Designing a minibinder against an SRPBCC family protein

The target is an SRPBCC family protein, or possibly one domain of it. Its site combines a helix carrying both hydrophobic and charged side chains with neighbouring loops and strands.

Target sequence: MPSIRTSIRIPAPPARVWQELADISTHVEWMADAVAIRFTTDQQEGVGTTFECDTKVGPLRLVDVMEVTSWEDERRMGVRHVGLVTGTGEFTLTPAGADGGLTDLTWTESLVFPWYLGGPLGARVATPVLRRIWEGNLRRFARRI

Starting design, a minibinder of 86 residues: PSLRQRFDAVMAIFSPELTSLVDALEALNDALEAMEEDDPLYEATEELASYVMDKLLGLMAEMVKFGAKFMELEAELKARGGSPDN

Here is the predicted structure of the unmutated complex.
Amino acid sequence: MPSIRTSIRIPAPPARVWQELADISTHVEWMADAVAIRFTTDQQEGVGTTFECDTKVGPLRLVDVMEVTSWEDERRMGVRHVGLVTGTGEFTLTPAGADGGLTDLTWTESLVFPWYLGGPLGARVATPVLRRIWEGNLRRFARRI
Amino acid sequence: PSLRQRFDAVMAIFSPELTSLVDALEALNDALEAMEEDDPLYEATEELASYVMDKLLGLMAEMVKFGAKFMELEAELKARGGSPDN
């Protein structure tokens, strides 16, 4: 399945960017497609954290169910999608600039849609739509730093 | 033809329209990515991309509704012991 990859260069070091990104409860504040997040584990960070996100894209609504599968401070946060939509997602922080004072934040998602949500055609539609939305999300995230 | 085959035939009617809109949105996203943020055409191109995205999402929502209707009908046929050819 094709992956959707978006990125943005943020004028802050990875530690500062991670400080904001690692607080999953605030993701609703910059992700336009995220309406609400509910943790289903007591922990809210690190591998094994599980949460639900009420997701809205135009007239389409679903509940995205996620489990954190990788967590490397200042470097990466990865999830598995385990609801109706399955697949993987990852944020990766790469130091940039001559002194490492900038961060390239990359967001990659590989999603599998059930056939009644369009299947292969749905994936074809989702790629340019979600790329557009997630690029906007990254711009809003960058403004928070 | 089976219920599923008739469903697939109807979905195939949407395929060219869907593909055209996807291609358009992809091309508009590429154009915006190549533009500087102060390009005088940036805002208008962004509005056009948003228009195309809204049409795609509307079409997608109708496809989802149609798929949901198919699932409902298939379940009803199964509950009555009916043939999937109905």

The binder meets this site with two helices. Helix 1 follows the target helix from L121 to E135, while helix 2 runs from target R132, past target V57 and L60, to the target loop bearing W115 and Y116. All structures here, and all verdicts on whether binding rises, falls or holds, are computed rather than measured. Each candidate mutates the running best, initially the starting design, and is compared with it.

What happens with L18R and D30E together in helix 1? Binder L18 rests against target L121, and binder D30 only grazes target R131.

Prediction: Computed binding goes down sharply. No reliable bound arrangement emerges, so there are no new contacts to read. A charge on a hydrophobic patch is a plausible cause, but the two mutations are not tested separately.

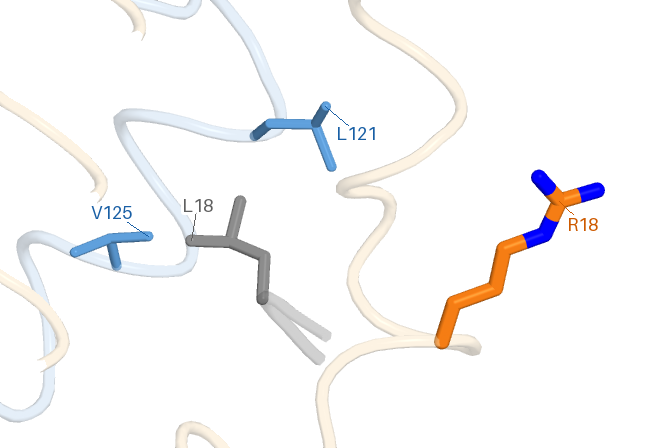
L18R near target L121 and V125, with the variant laid onto the earlier design's pose, the old side chain gray, the new one orange and target residues blue. In every panel, a dashed line is a polar contact in that particular model; only those that persist from model to model count as bonds in the text.

How does A61V fare in helix 2, where the alanine lies against target P59 and L60?

Prediction: Predicted affinity is about the same, and the starting design stays. Valine meets the same partners, so its extra bulk seems to add little. Elsewhere, binder E33 gains a salt bridge to target R131.

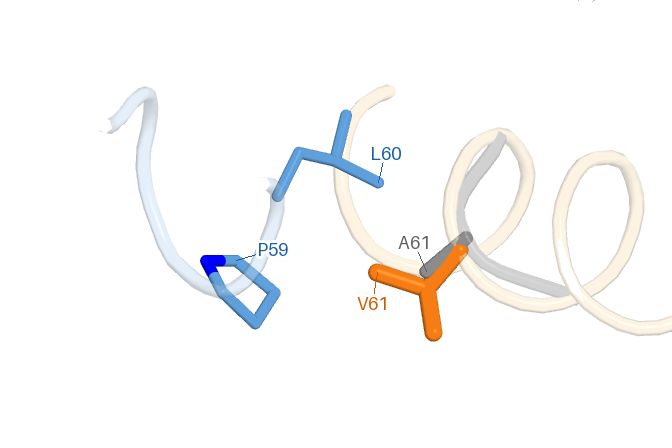
A61V beside target P59 and L60.

What about L32Y with L57I? Binder L32, in helix 1, brushes target R132, while binder L57, in helix 2, sits on target V57.

Prediction: Computed binding holds steady, and neither mutation is kept. The tyrosine only skims target R132 and R139, and the isoleucine keeps target V57 while adding V129. One position looks peripheral, and the other receives much the same chemistry.

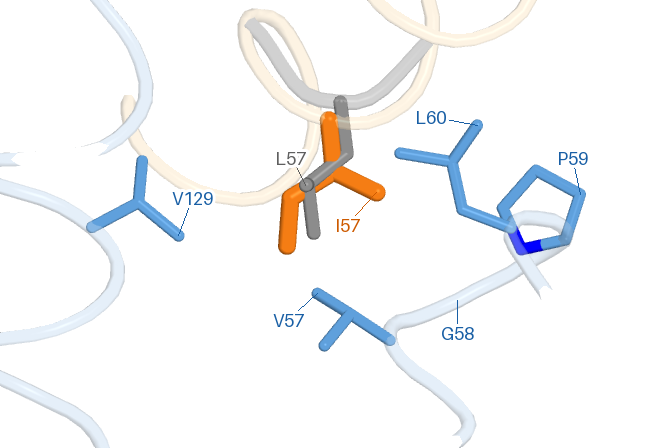
L57I among target V57, P59, L60 and V129.

Binder V22, in helix 1, presses against target R124 and V125. What does V22A do?

Prediction: Computed binding goes up by a large margin, making this the running best. Alanine still touches target V125, while target R131 gains salt bridges with binder E26 and E33 and a contact with binder N29. The smaller residue may let the helices settle together better, and alanine also favors a helix more than valine does.

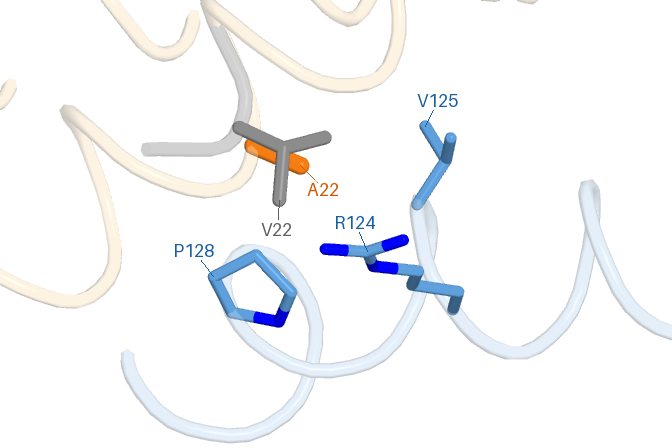
V22A facing target R124, V125 and P128.

What follows from pairing E46Q with M60L in helix 2? Binder E46 forms a salt bridge with target R132, and binder M60 nestles among target L60, V125 and A126.

Prediction: There is little change in predicted affinity, and the pair is left behind. Glutamine hydrogen-bonds to target R132, including through the backbone, and binder A49 comes against that arginine. Leucine keeps target L60 and V125 but loses A126. Both appear to preserve most of the old roles.

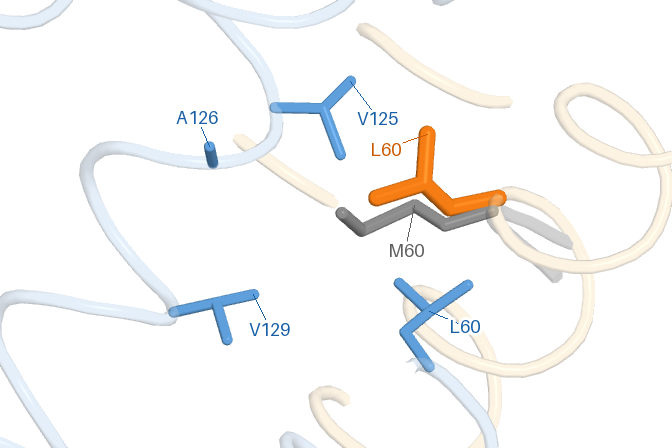
M60L with target L60, V125, A126 and V129.

Binder L48, in helix 2, has no lasting contact with the target. What is the effect of L48R?

Prediction: Computed binding stays level, and the running best stands. Arginine finds no steady partner either, as expected for a position outside the interface.

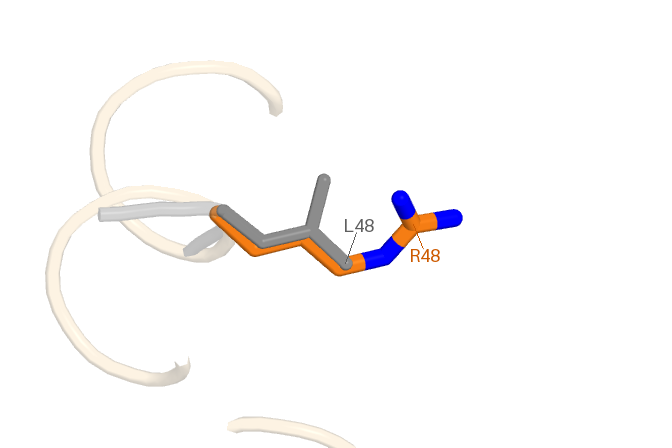
L48R, with no target residue near enough to draw.

How does A61V behave with V22A in place? Here binder A61 touches target P59.

Prediction: Predicted affinity again hardly moves, so alanine stays. Valine adds target L60 and binder T19 reaches target R124, but binder L57 leaves target V57. The gains and the loss may cancel.

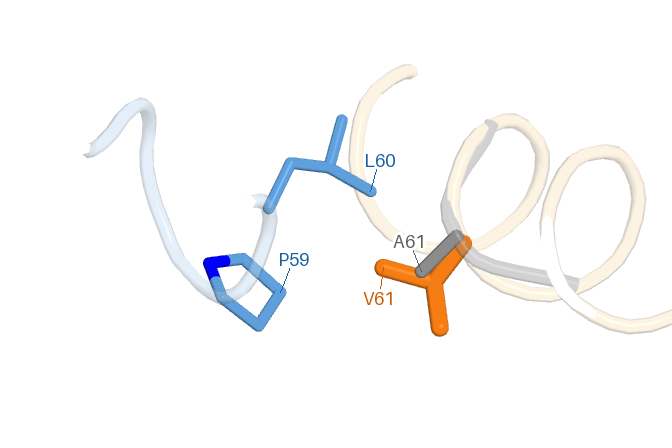
A61V next to target P59 and L60.

What if E46P replaces the helix 2 glutamate that pairs with target R132?

Prediction: Predicted affinity is lower. A backbone hydrogen bond to target R132 takes the place of the salt bridge, and binder A49 now meets that arginine. Since uncharged glutamine is tolerated here, lost charge is unlikely to be the whole reason. Proline has no polar side chain and may also distort the helix.

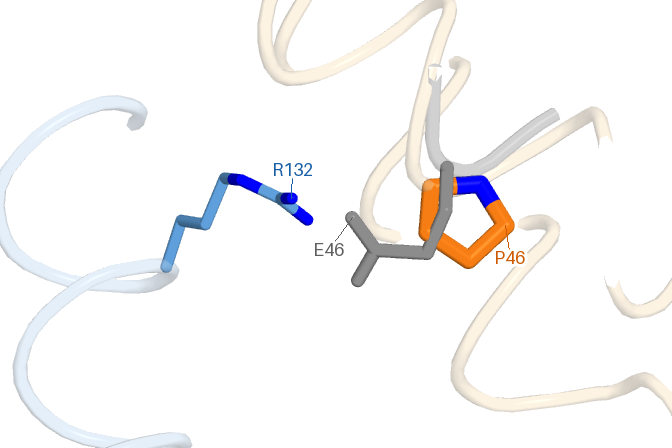
E46P beside target R132.

In the running best, D30 of helix 1 forms a salt bridge with target R131. Where does D30L lead?

Prediction: Computed binding is essentially unchanged, and the mutation is dropped. Leucine makes no stable contact, and target R131 also loses binder E26, N29 and E33. Binder E26 pairs with target R124 instead and binder A61 reaches target L60, which may compensate.

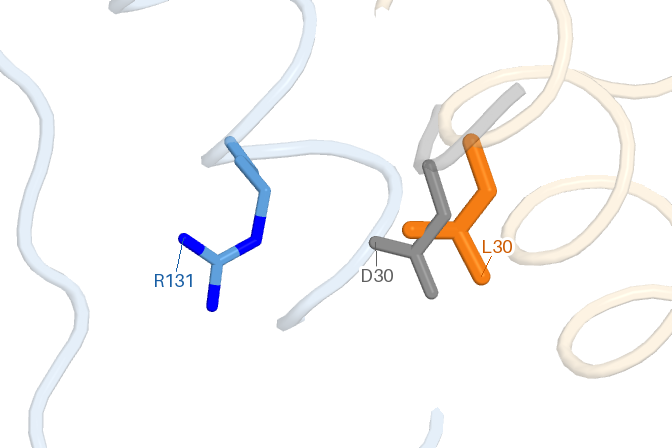
D30L near target R131.

How about E46D, which shortens the acidic side chain paired with target R132?

Prediction: Predicted affinity remains similar, leaving the running best as it is. Aspartate keeps the salt bridge and adds a backbone hydrogen bond to target R132, so either acid seems to serve. Binder A61 gains target L60, while binder M53 loses target I133.

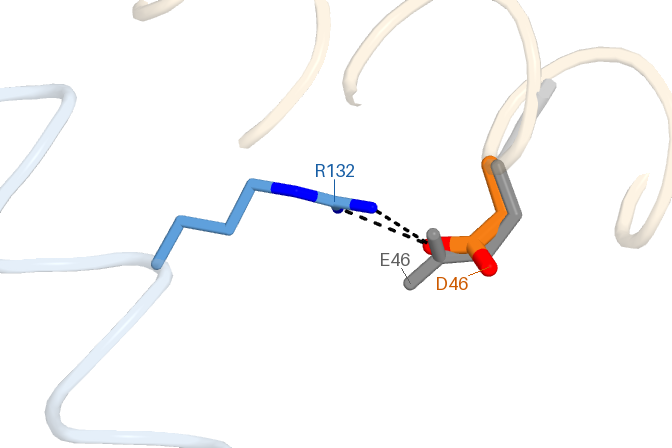
E46D alongside target R132.

Binder M53, in helix 2, lies across target V129, R132 and I133. What comes of M53L?

Prediction: Computed binding goes down. Leucine holds target V129 and R132 but misses I133, although binder A49 gains target R132. Methionine's long, flexible chain probably fits better than a branched one. The missing contact alone may not explain this, since E46D loses it too without penalty.

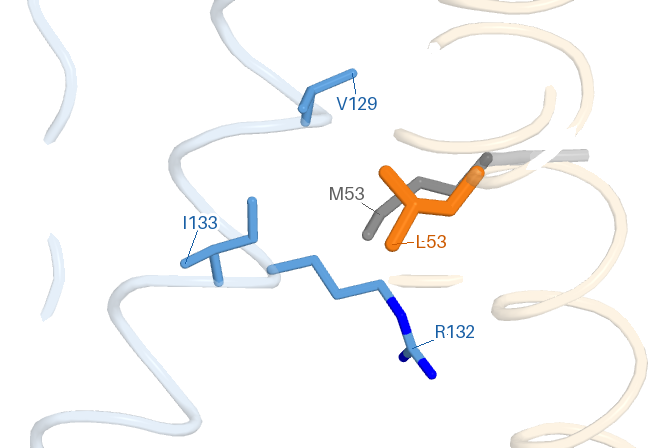
M53L against target V129, R132 and I133.

What does A49Y bring to helix 2, where the alanine makes only glancing contact with target R132?

Prediction: This candidate has lower predicted affinity. Tyrosine leans on target R132, but binder L25 loses target V129, and binder E26 and N29 lose target R131. The ring may wedge helix 1 out of its seat.

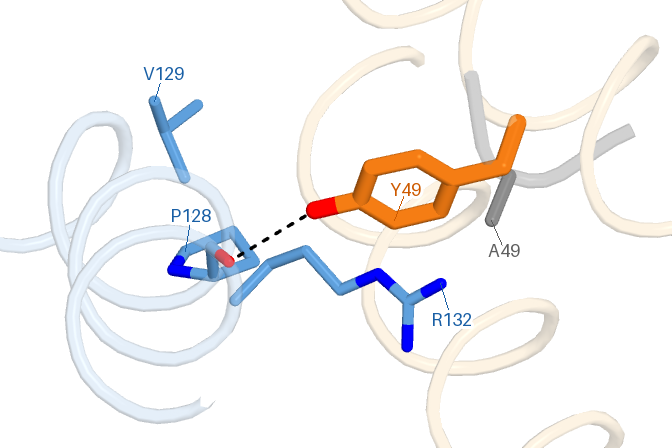
A49Y with target P128, V129 and R132.

Binder V64, in helix 2, contacts target L60 and L117. How does V64K compare?

Prediction: Computed binding neither rises nor falls appreciably, and valine stays. Lysine gives up target L117 but keeps L60 and hydrogen-bonds to the backbone of target R61, while binder T19 meets target R124. Its hydrocarbon stem probably does part of valine's job while its tip finds a polar partner.

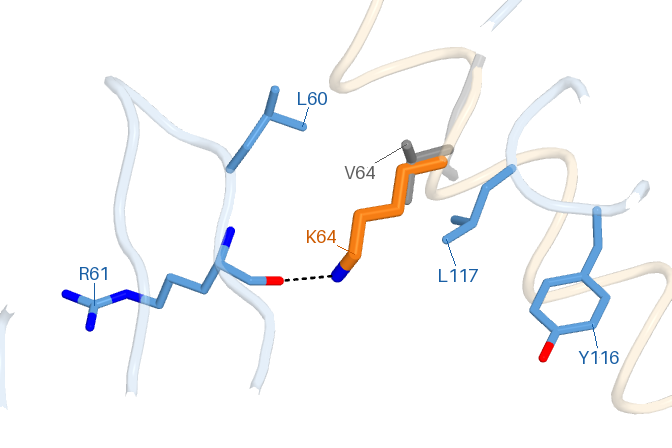
V64K among target L60, R61, Y116 and L117.

What happens with L25F in helix 1, where the leucine sits on target P128 and V129?

Prediction: Computed binding goes down. Phenylalanine keeps both and adds target R132, and binder M63 gains target L121. However, binder N29 loses its hydrogen bond to the target P128 backbone and its contact with target R131, and binder E26 switches from target R131 to R124. The larger ring seems to displace its neighbours.

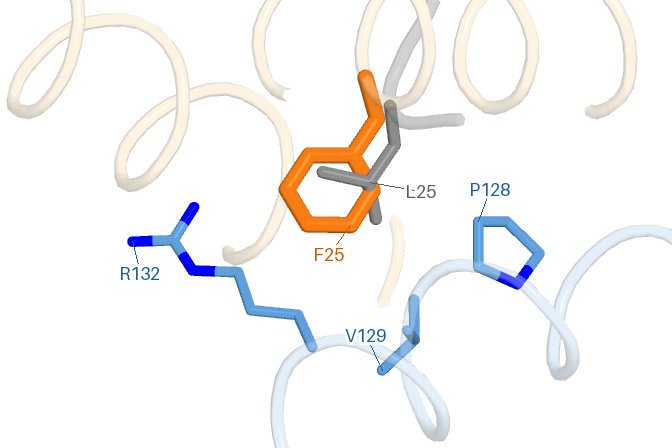
L25F facing target P128, V129 and R132.

Next door, binder E26 rests on target P128 and forms a salt bridge with target R131. What does E26Y change?

Prediction: Predicted affinity comes out lower. Tyrosine covers target T127 and P128, but the salt bridge disappears and binder N29 loses target R131. An acid probably suits this spot between target R124 and R131 because it can pair with either.

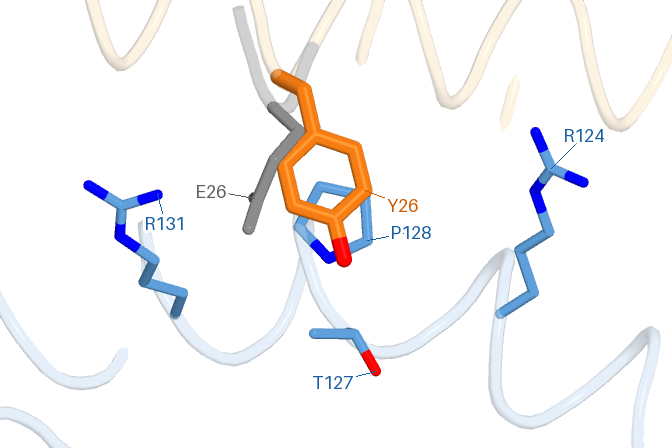
E26Y near target R124, T127, P128 and R131.

What if E46D is combined with G67I in helix 2? Binder E46 pairs with target R132, and binder G67 scarcely reaches target Y116.

Prediction: Predicted affinity is higher, and both mutations join V22A in the running best. Aspartate again makes its salt bridge and backbone hydrogen bond, while isoleucine lies against target W115 and Y116. Binder M63 gains target L121, though binder R4 loses target W115 and binder V64 loses target L60. Because E46D alone is neutral, the gain likely comes from G67I, which covers aromatic surface and may steady the helix.

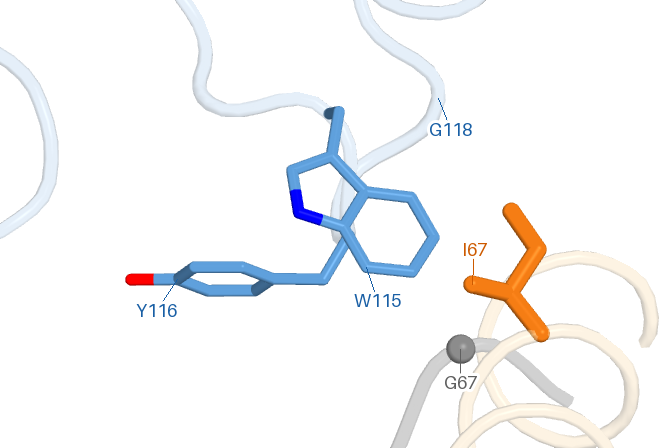
G67I beside target W115, Y116 and G118.

Binder M60, in helix 2, now touches target L60, G122 and V125. How does M60Y fare?

Prediction: Computed binding goes up, and this candidate becomes the running best. Tyrosine retains those partners, adds target L117 and hydrogen-bonds to its backbone. The ring probably fills the hydrophobic hollow more fully, with a hydroxyl that neither methionine nor leucine can offer.

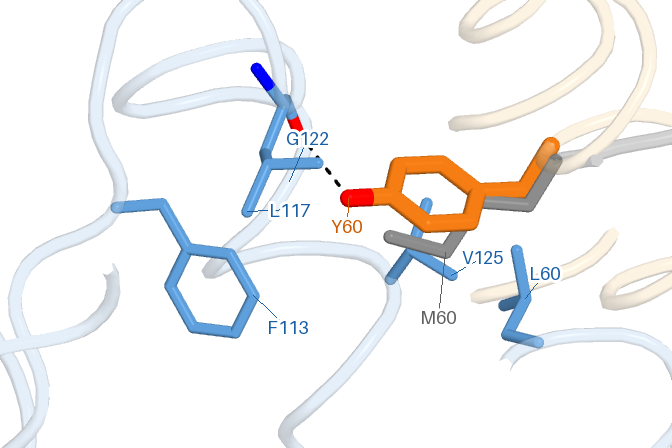
M60Y among target L60, F113, L117, G122 and V125.

What results from F7W with D30Q in helix 1? Binder F7 now only skims target W115, and binder D30 has a salt bridge to target R131.

Prediction: The pair gives lower predicted affinity. Tryptophan settles against target W115, but glutamine has no steady partner, and binder N29 and E33 lose target R131. Similar losses are tolerated with D30L, so the contacts do not clearly explain the drop, and neither mutation is tested alone.

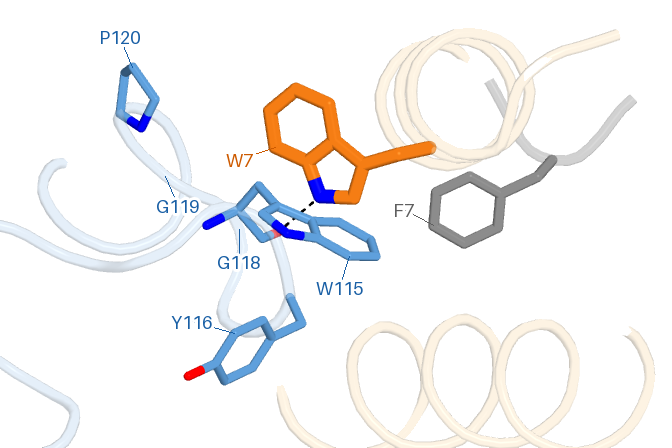
F7W near target W115, Y116 and P120, with the old binder laid onto the new pose.

Binder S50, in helix 2, hydrogen-bonds to target R132. What is the effect of S50D?

Prediction: Computed binding is about the same, so serine stays. Aspartate forms a salt bridge with target R132, perhaps adding little because binder D46 already pairs with that charge.

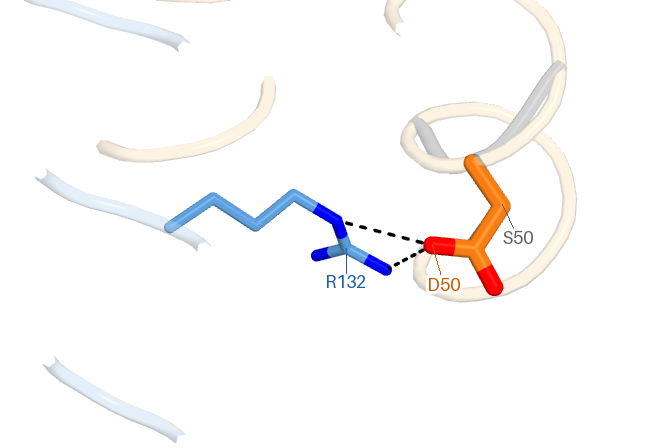
S50D next to target R132.

The overall best carries V22A, E46D, M60Y and G67I, and its predicted affinity is much higher than that of the starting design.

Final design: PSLRQRFDAVMAIFSPELTSLADALEALNDALEAMEEDDPLYEATDELASYVMDKLLGLYAEMVKFIAKFMELEAELKARGGSPDN

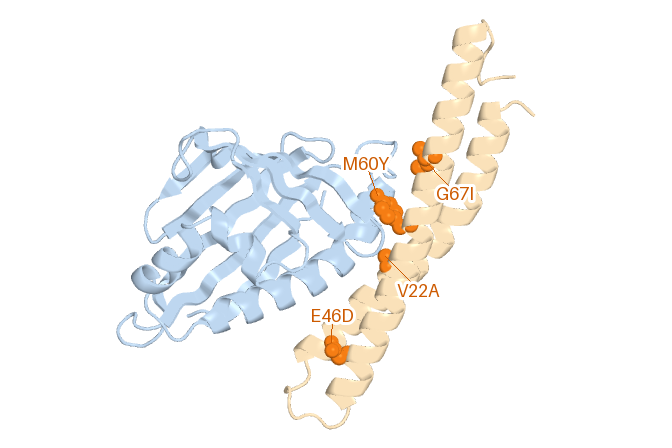
The whole final complex, with the target pale blue, the binder pale orange and the side chains that differ from the start as orange spheres.

What, then, does this target want from a binder? Along its helix, the predictions favor closely fitted hydrophobic side chains: a small alanine at binder position 22, leucine at 25, methionine at 53 and probably leucine at 18. Toward its aromatic loop they favor more bulk, with tyrosine at binder position 60 reaching the backbone of target L117 and isoleucine at 67 covering target W115 and Y116.

Around the target's arginines, the predictions favor glutamate at binder position 26 and an acid or amide at 46, while an added charge at 50 brings no clear benefit. They argue against proline at binder position 46, aromatic rings at 25, 26 and 49, and leucine at 53, as well as the pairs L18R with D30E and F7W with D30Q.